# Varying a minibinder against a DUF7665 protein

The target is a DUF7665 domain-containing protein from Alphaproteobacteria, or possibly one domain of it.

Target sequence: MGDPLAARPDEIALRRDLAAGRFRLGVATGRWRLESIAFPHAVASVIAADGIAYGLRFECSDYPRTAVTASPWDVERDQPLAPAMWPKGTSRIPLAFNPQWKNGTCLYLPCDRVSIQGHDPWRTKHPHLLWEPSKGICKYLAIVHELLNSGEYGGRRAVAA

Starting sequence of the 93-residue minibinder: MDEEEFDRGWSRPKGYSAVISESDIRRLPEKYQEGVRKFAKRMEKVEDAIGFELSTEELYSLFKEKLRELLVDKLGMSEEEFEELMRVFERRR

Predicted starting complex, target first:
């Protein structure tokens, strides 16, 4: 698969997209930021309506032909985000950010590699939410950004008991 | 999971531009929304085409100028209203 002495095509494509104007403009306008890359993983944060930055840890193998999958991430501690600290809200927020779905290891979204499995109806019902290799990780980030800046987003709760 | 509830939540088209989200669009007065939605689709292509040639500040300036042309020059938003909108947008940087 990969020559250990040469950059892998999927890593090259990911780094290209993270350097491209779509991603950079999102950074410049305060929607998201890159936290780290340790391929096949990347961590980016999405800025919610209340200014809270929510980390997402992406697994990017075979990028961009294969969709990424992402889970909420505690950037400071470099570990899965505690469920009590996940974004809260109504309607779409608890559905997409569901800590019990796959034990919190992915978001419940059609653009997510893991969650699309077993949800063939999403391909016809929600085609605008499907992974698009040409838009890559920025489409995933844009979907999350819209959620966290929608009227349904209700903030982060204090640490739950 | 209640798939009907999921489908209902996602029943309306969303803009996915890195610069202008559907939630941004819905905050605008109704008369501007469709024009900005079309703008957002065009900006997705522009974002891909020019990202490596301009600094982050230059990209933002281009975005602001093109959005001002749409909102002020074509859709009748006042310059003062436009600058206030941009200040809200900039607070999220």
């Amino acid at each position: 698969m990969g020559d250990p002495l040469a950059a892998r095509p999927d890593e090259i494509a990911l780094r290209r997209d993270l350097a491209a104007g779509r991603f950079r403009l999102g950074v410049a306008t305060g929607r998201w930021r890159l936290e780290s890359i340790a391929f096949p993983h990347a961590v980016a944060s999405v800025i919610a309506a209340d200014g809270i930055a929510y980390g997402l840890r992406f697994e990017c193998s075979d990028y961009p032909r294969t969709a990424v999958t992402a889970s909420p991430w505690d950037v400071e501690r470099d570990q899965p985000l505690a469920p009590a600290m996940w974004p809260k809200g109504t309607s779409r927020i608890p559905l997409a950010f569901n800590p019990q779905w796959k034990n919190g290891t992915c978001l419940y979204l059609p653009c997510d590699r893991v969650s699309i499995q077993g949800h063939d109806p999403w391909r016809t019902k929600h085609p605008h939410l499907l992974w698009e290799p040409s838009k890559g990780i920025c489409k995933y980030l844009a979907i999350v950004h819209e959620l966290l800046n929608s009227g349904e987003y209700g903030g982060r709760r204090a640490v739950a008991a | 999971m209640d798939e009907e509830e999921f489908d209902r939540g996602w029943s309306r088209p969303k803009g996915y531009s890195a610069v202008i989200s559907e939630s941004d669009i819905r905050r605008l007065p109704e008369k501007y929304q469709e024009g900005v939605r079309k703008f957002a689709k065009r900006m997705e292509k522009v974002e891909d085409a020019i990202g490596f040639e301009l600094s982050t500040e230059e990209l933002y300036s281009l975005f602001k100028e093109k959005l001002r042309e749409l909102l002020v020059d074509k859709l009748g938003m006042s310059e003062e209203e436009f600058e206030e909108l941009m200040r809200v947008f900039e607070r999220r940087r």

The site is built mostly from helices and loops. The binder's first helix lies against a patch that includes target Tyr108, Leu109, Trp122 and His126, while its third helix meets target Ala20, Arg22, Arg24 and Leu25.

Every structure and effect on binding described here comes from computation rather than experiment. Each mutant is made from, and compared with, the best design so far, called the template.

## 1. W10V

The W10V mutant is predicted to lose affinity. Binder Trp10, in the first helix, rests against target Arg92, Leu109, Leu129, Ile143 and Leu147. The mutant cannot be placed reliably on the target, but valine is probably too small to cover this largely hydrophobic patch. Trp10 stays.

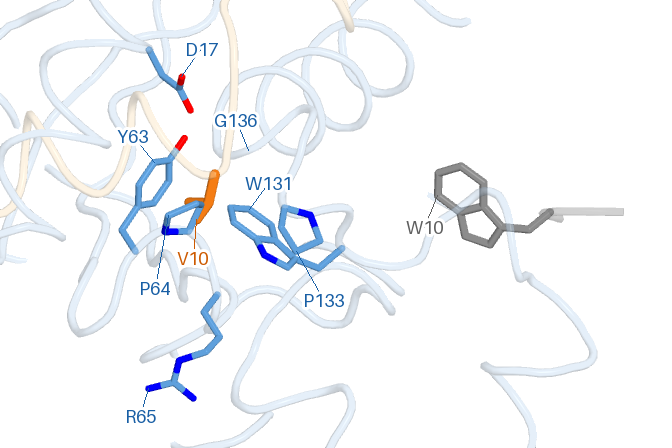
W10V overlaid on the template's pose, with the old side chain gray, the new one orange and target residues, including Tyr63, Pro64 and Trp131, blue. Dashes in these pictures mark polar contacts in a single prediction; a bond that most other predictions lack is treated as absent in the text.

## 2. E44Q

With E44Q, predicted binding is about level with the template. Binder Glu44, in the third helix, has no steady target contact in this template, and the mutant's placement is uncertain. Removing the charge while keeping the size appears tolerable, but the mutation is not adopted.

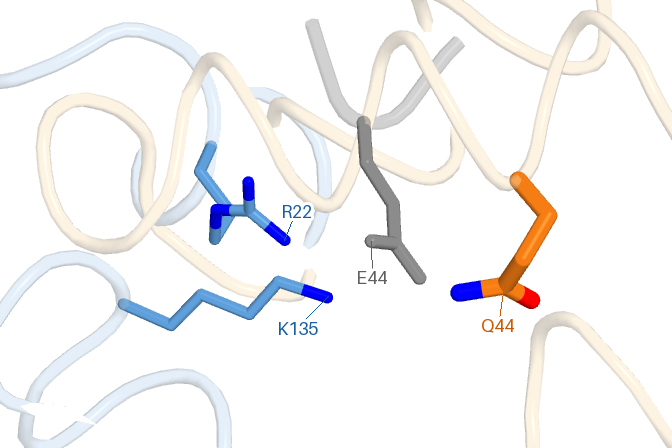
E44Q overlaid on the template's pose, with target Arg22 and Lys135.

## 3. I20L

Should I20L be adopted, the target is expected to be held about as tightly. Binder Ile20, in the loop after the first helix, only grazes target Arg31, and leucine finds no lasting partner. Moving a side-chain branch seems to matter little here, so the template stands.

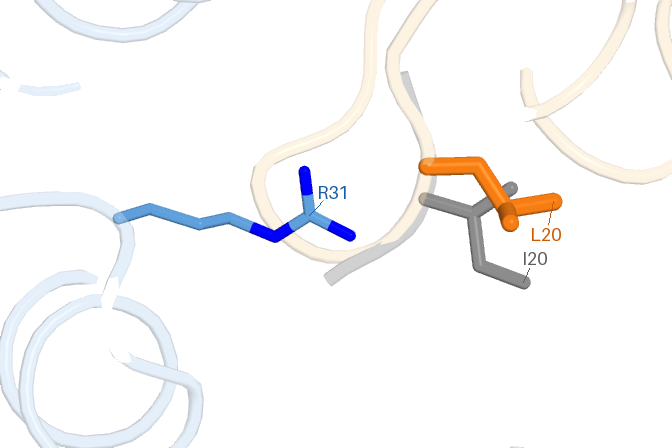
I20L, with target Arg31.

## 4. D7G

Modelled binding under D7G is impaired. Binder Asp7, in the first helix, forms a salt bridge with target Lys125 and both hydrogen-bonds to and leans on His126. The mutant has no dependable pose, but glycine lacks a side chain to make such contacts and may also loosen the helix. Asp7 is kept.

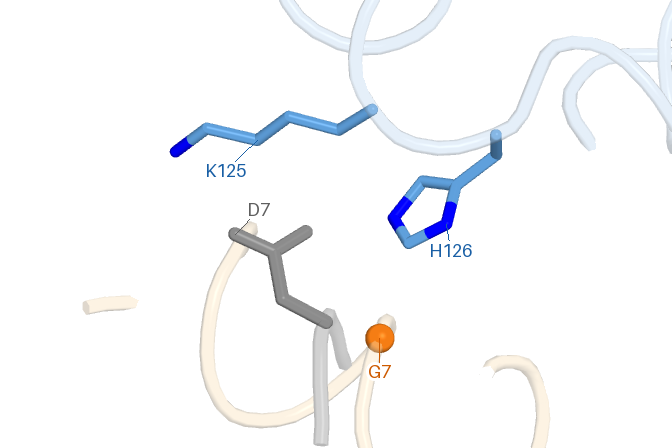
D7G, with target Lys125 and His126.

## 5. A18D

Upon A18D, the complex is predicted to form about as readily. Binder loop residue Ala18 touches target Arg22 and makes a backbone hydrogen bond to Arg31. An acid near arginines might look attractive, yet no benefit appears, and the mutant's position is too uncertain to show why. Ala18 remains.

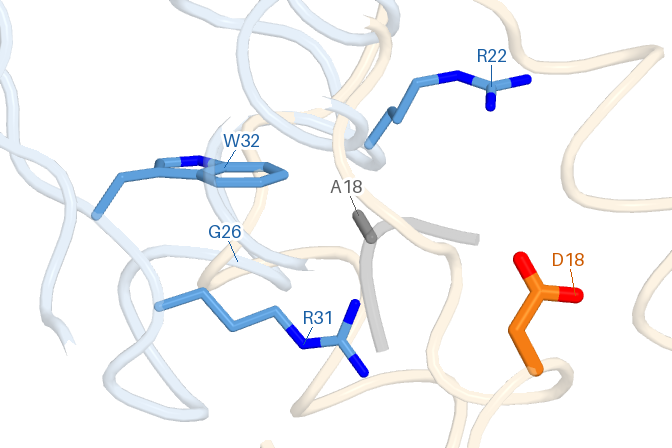
A18D overlaid on the template's pose, with target Arg22, Gly26, Arg31 and Trp32.

## 6. D24E

The D24E mutant's affinity is estimated to be far higher than the template's. Binder Asp24, in the second helix, has no consistent contact, whereas Glu24 lies against target His145. Elsewhere, binder Ser23 gains hydrogen bonds to target Glu146, including its backbone, and binder Met43 meets target Leu25.

Glutamate keeps the charge and adds a methylene group. That extra reach may help seat the helix, so some of the gain could come through its neighbours. This mutant becomes the template.

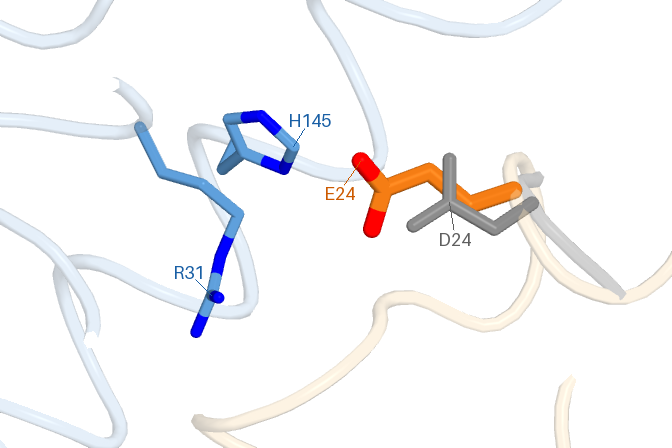
D24E, with target Arg31 and His145.

## 7. R27Y

The R27Y mutant roughly keeps its predicted affinity. Binder Arg27, in the second helix, hydrogen-bonds to the backbone of target Asn149, while tyrosine merely brushes Asn149 and Gly151. Binder Glu24 loses its contact with target His145, and binder Phe52 gains one with target Ala19. These changes may offset each other, and the template is unchanged.

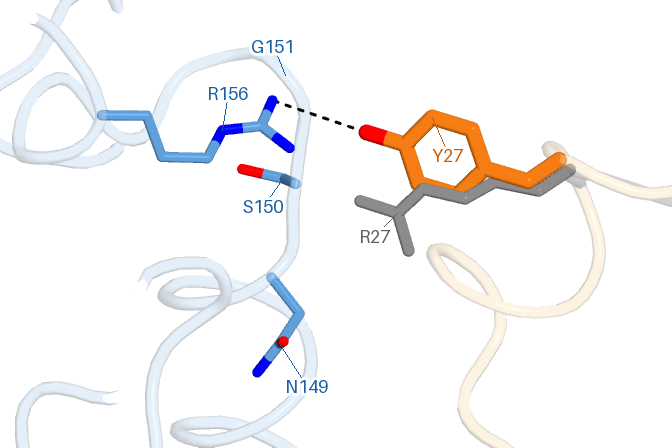
R27Y, with target Asn149, Ser150, Gly151 and Arg156.

## 8. S23Y

With S23Y, computed binding is down from the template. Binder Ser23, in the second helix, hydrogen-bonds to target Glu146. Tyrosine instead bonds to the backbone of Asn149 and lies along Asn149, Ser150 and Gly151.

Binder Glu24, Arg27 and Met43 also lose their respective contacts with target His145, Asn149 and Leu25. The ring probably prevents the close approach that serine allows. Ser23 is retained.

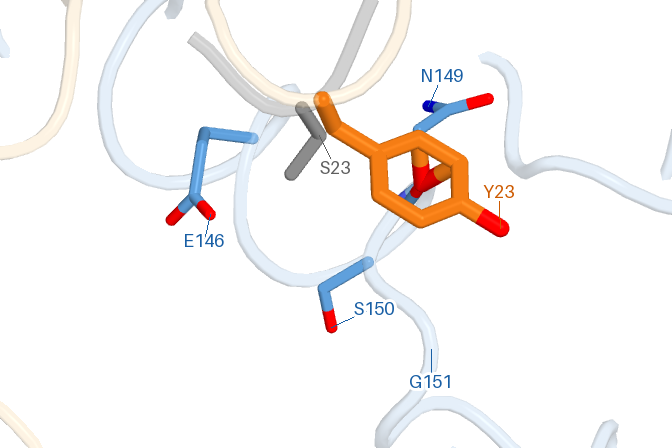
S23Y, with target Glu146, Asn149, Ser150 and Gly151.

## 9. D7Y

Should D7Y be adopted, the target is expected to be held more weakly. Binder Tyr7 presses against target Trp122, Lys125 and His126, but gives up aspartate's salt bridge and hydrogen bond. Binder Glu3 loses its bond to target Trp122, and binder Met43 leaves target Leu25.

New links from binder Gly9 to target Arg92 and from binder Glu47 to target Arg22 apparently do not compensate. Together with D7G, this suggests that aspartate's polar contacts matter more than bulk. The template keeps Asp7.

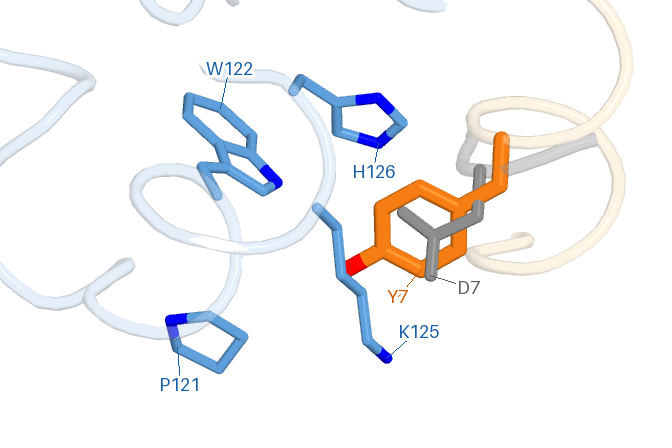
D7Y, with target Pro121, Trp122, Lys125 and His126.

## 10. Y16F

Predicted binding under Y16F is severely impaired. Binder loop residue Tyr16 nestles among target His128, Leu129, Ile143 and Glu146, and the mutant finds no convincing placement. Phenylalanine lacks only the hydroxyl, which points to a role for that group, although the modelled contacts do not explain so large a loss. Tyr16 stays.

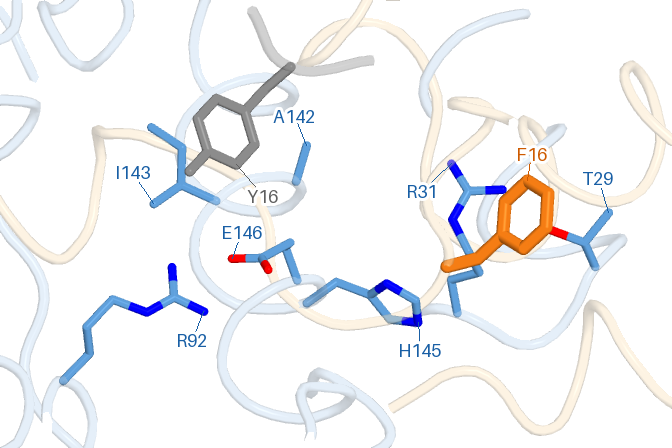
Y16F overlaid on the template's pose, with target residues including Ala142, Ile143, His145 and Glu146.

## 11. L59R

Upon L59R, the complex is predicted to form less readily. Binder Leu59, in the fourth helix, rests on target Arg24. Arginine makes no stable contact, and the binder shifts: its Phe52 moves onto target Leu129, Ile143 and Glu146, its Tyr16 leaves target Ile143, and its Ala18 leaves target Arg22 and Arg31. Repulsion between the new arginine and target Arg24 is a plausible cause. The mutation is set aside.

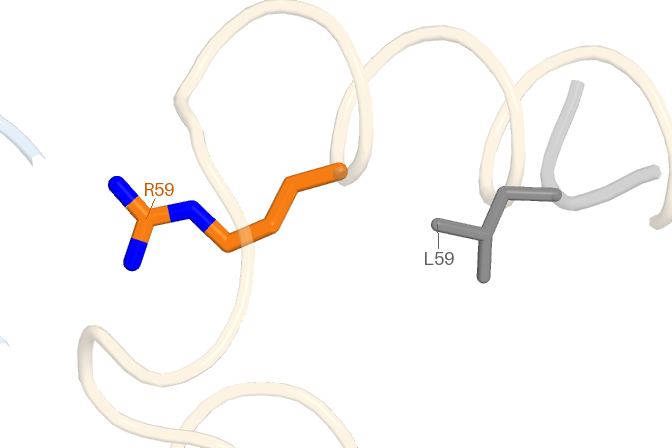
L59R, with the template overlaid on the mutant's pose and no target residue near enough to draw.

## 12. E44R

The E44R mutant's affinity is estimated to be far lower than the template's. In the current template, binder Glu44 forms a salt bridge with target Arg22, while the mutant has no trustworthy pose. Because neutral glutamine is tolerated in the starting design, the likelier problem is positive charge beside Arg22, rather than loss of the acid alone. Glu44 is kept.

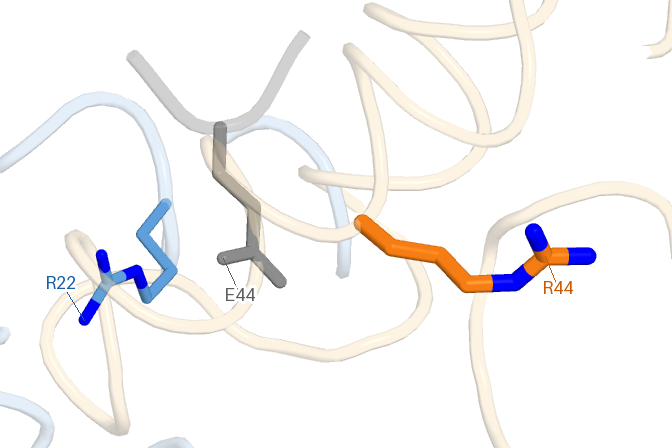
E44R overlaid on the template's pose, with target Arg22.

## 13. F52D

The F52D mutant is predicted to gain affinity. Binder Phe52, in the third helix, only skims target Ala19, Gly21 and Arg24. Aspartate sits against Ala20 and hydrogen-bonds to the backbone of Gly21. A target helix begins there, and the exposed amide groups at a helix start likely suit a carboxylate better than a loosely placed ring. F52D joins D24E in the template.

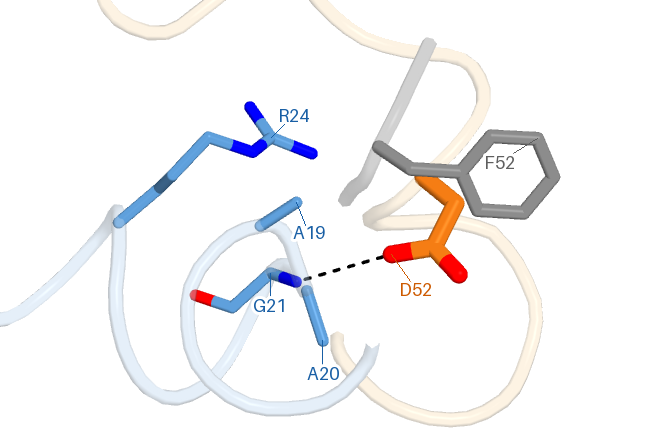
F52D, with target Ala19, Ala20, Gly21 and Arg24.

## 14. E47L

With E47L, computed binding is sharply up on the template. Binder residue 47, in the third helix, contacts target Leu25 as either glutamate or leucine, although binder Met43 loses its own contact with Leu25 in the mutant. The gain probably reflects better-matched chemistry, since leucine can cover a hydrophobic side chain without drawing a charge out of water. E47L is carried forward.

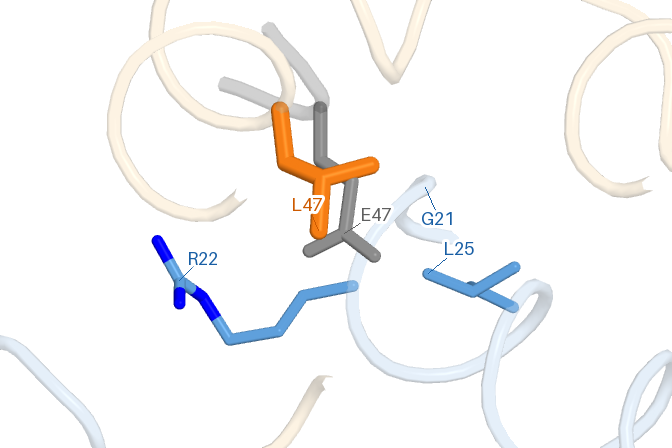
E47L, with target Gly21, Arg22 and Leu25.

## 15. R92Y

Should R92Y be adopted, the target is expected to be held about equally tightly. Binder Arg92, in the fifth helix, lies against target Gly30 and Ile47, and tyrosine against target Ile47 and Gly51. This looks like an even exchange, and the template stands.

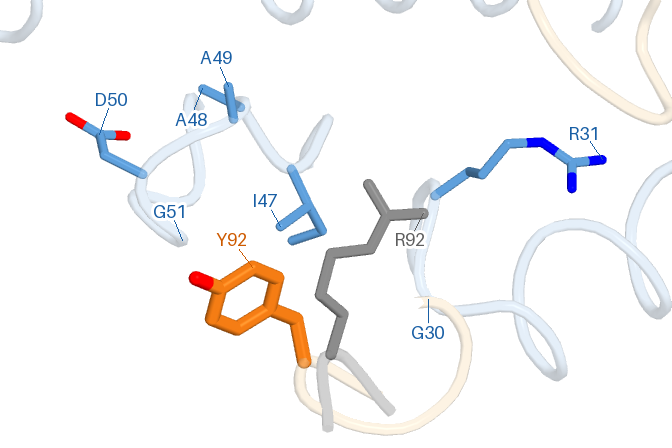
R92Y, with target residues including Gly30, Ile47 and Gly51.

## The resulting design

The best design overall carries D24E, E47L and F52D, and is predicted to bind far better than the start, with a confidently modelled interface.

Final sequence: MDEEEFDRGWSRPKGYSAVISESEIRRLPEKYQEGVRKFAKRMEKVLDAIGDELSTEELYSLFKEKLRELLVDKLGMSEEEFEELMRVFERRR

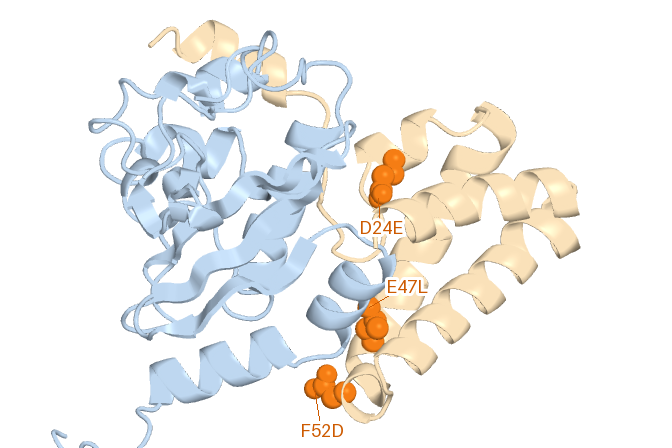
The final complex, with the target pale blue, the binder pale orange and the side chains from D24E, E47L and F52D as orange spheres.

## What this target wants from a binder

In the binder's first helix and following loop, the predictions favor aspartate at position 7 for target Lys125 and His126, a large aromatic at 10 for the hydrophobic patch, and tyrosine with its hydroxyl at 16. In the second helix, they favor a small hydrogen-bonding residue at 23 for target Glu146, and glutamate's reach at 24 toward target His145.

In the third and fourth helices, they favor leucine at 47 against target Leu25, aspartate at 52 by the backbone of target Gly21, and leucine at 59 against target Arg24. Position 44 appears to accept an acid or a neutral amide.

The predictions argue against positive charge at binder positions 44 and 59, which face target arginines. They also disfavor shrinking Trp10, putting a bulky ring at 23, or stripping the polar groups from Asp7 and Tyr16. The mutations tried at 18, 20, 27 and 92 make little predicted difference.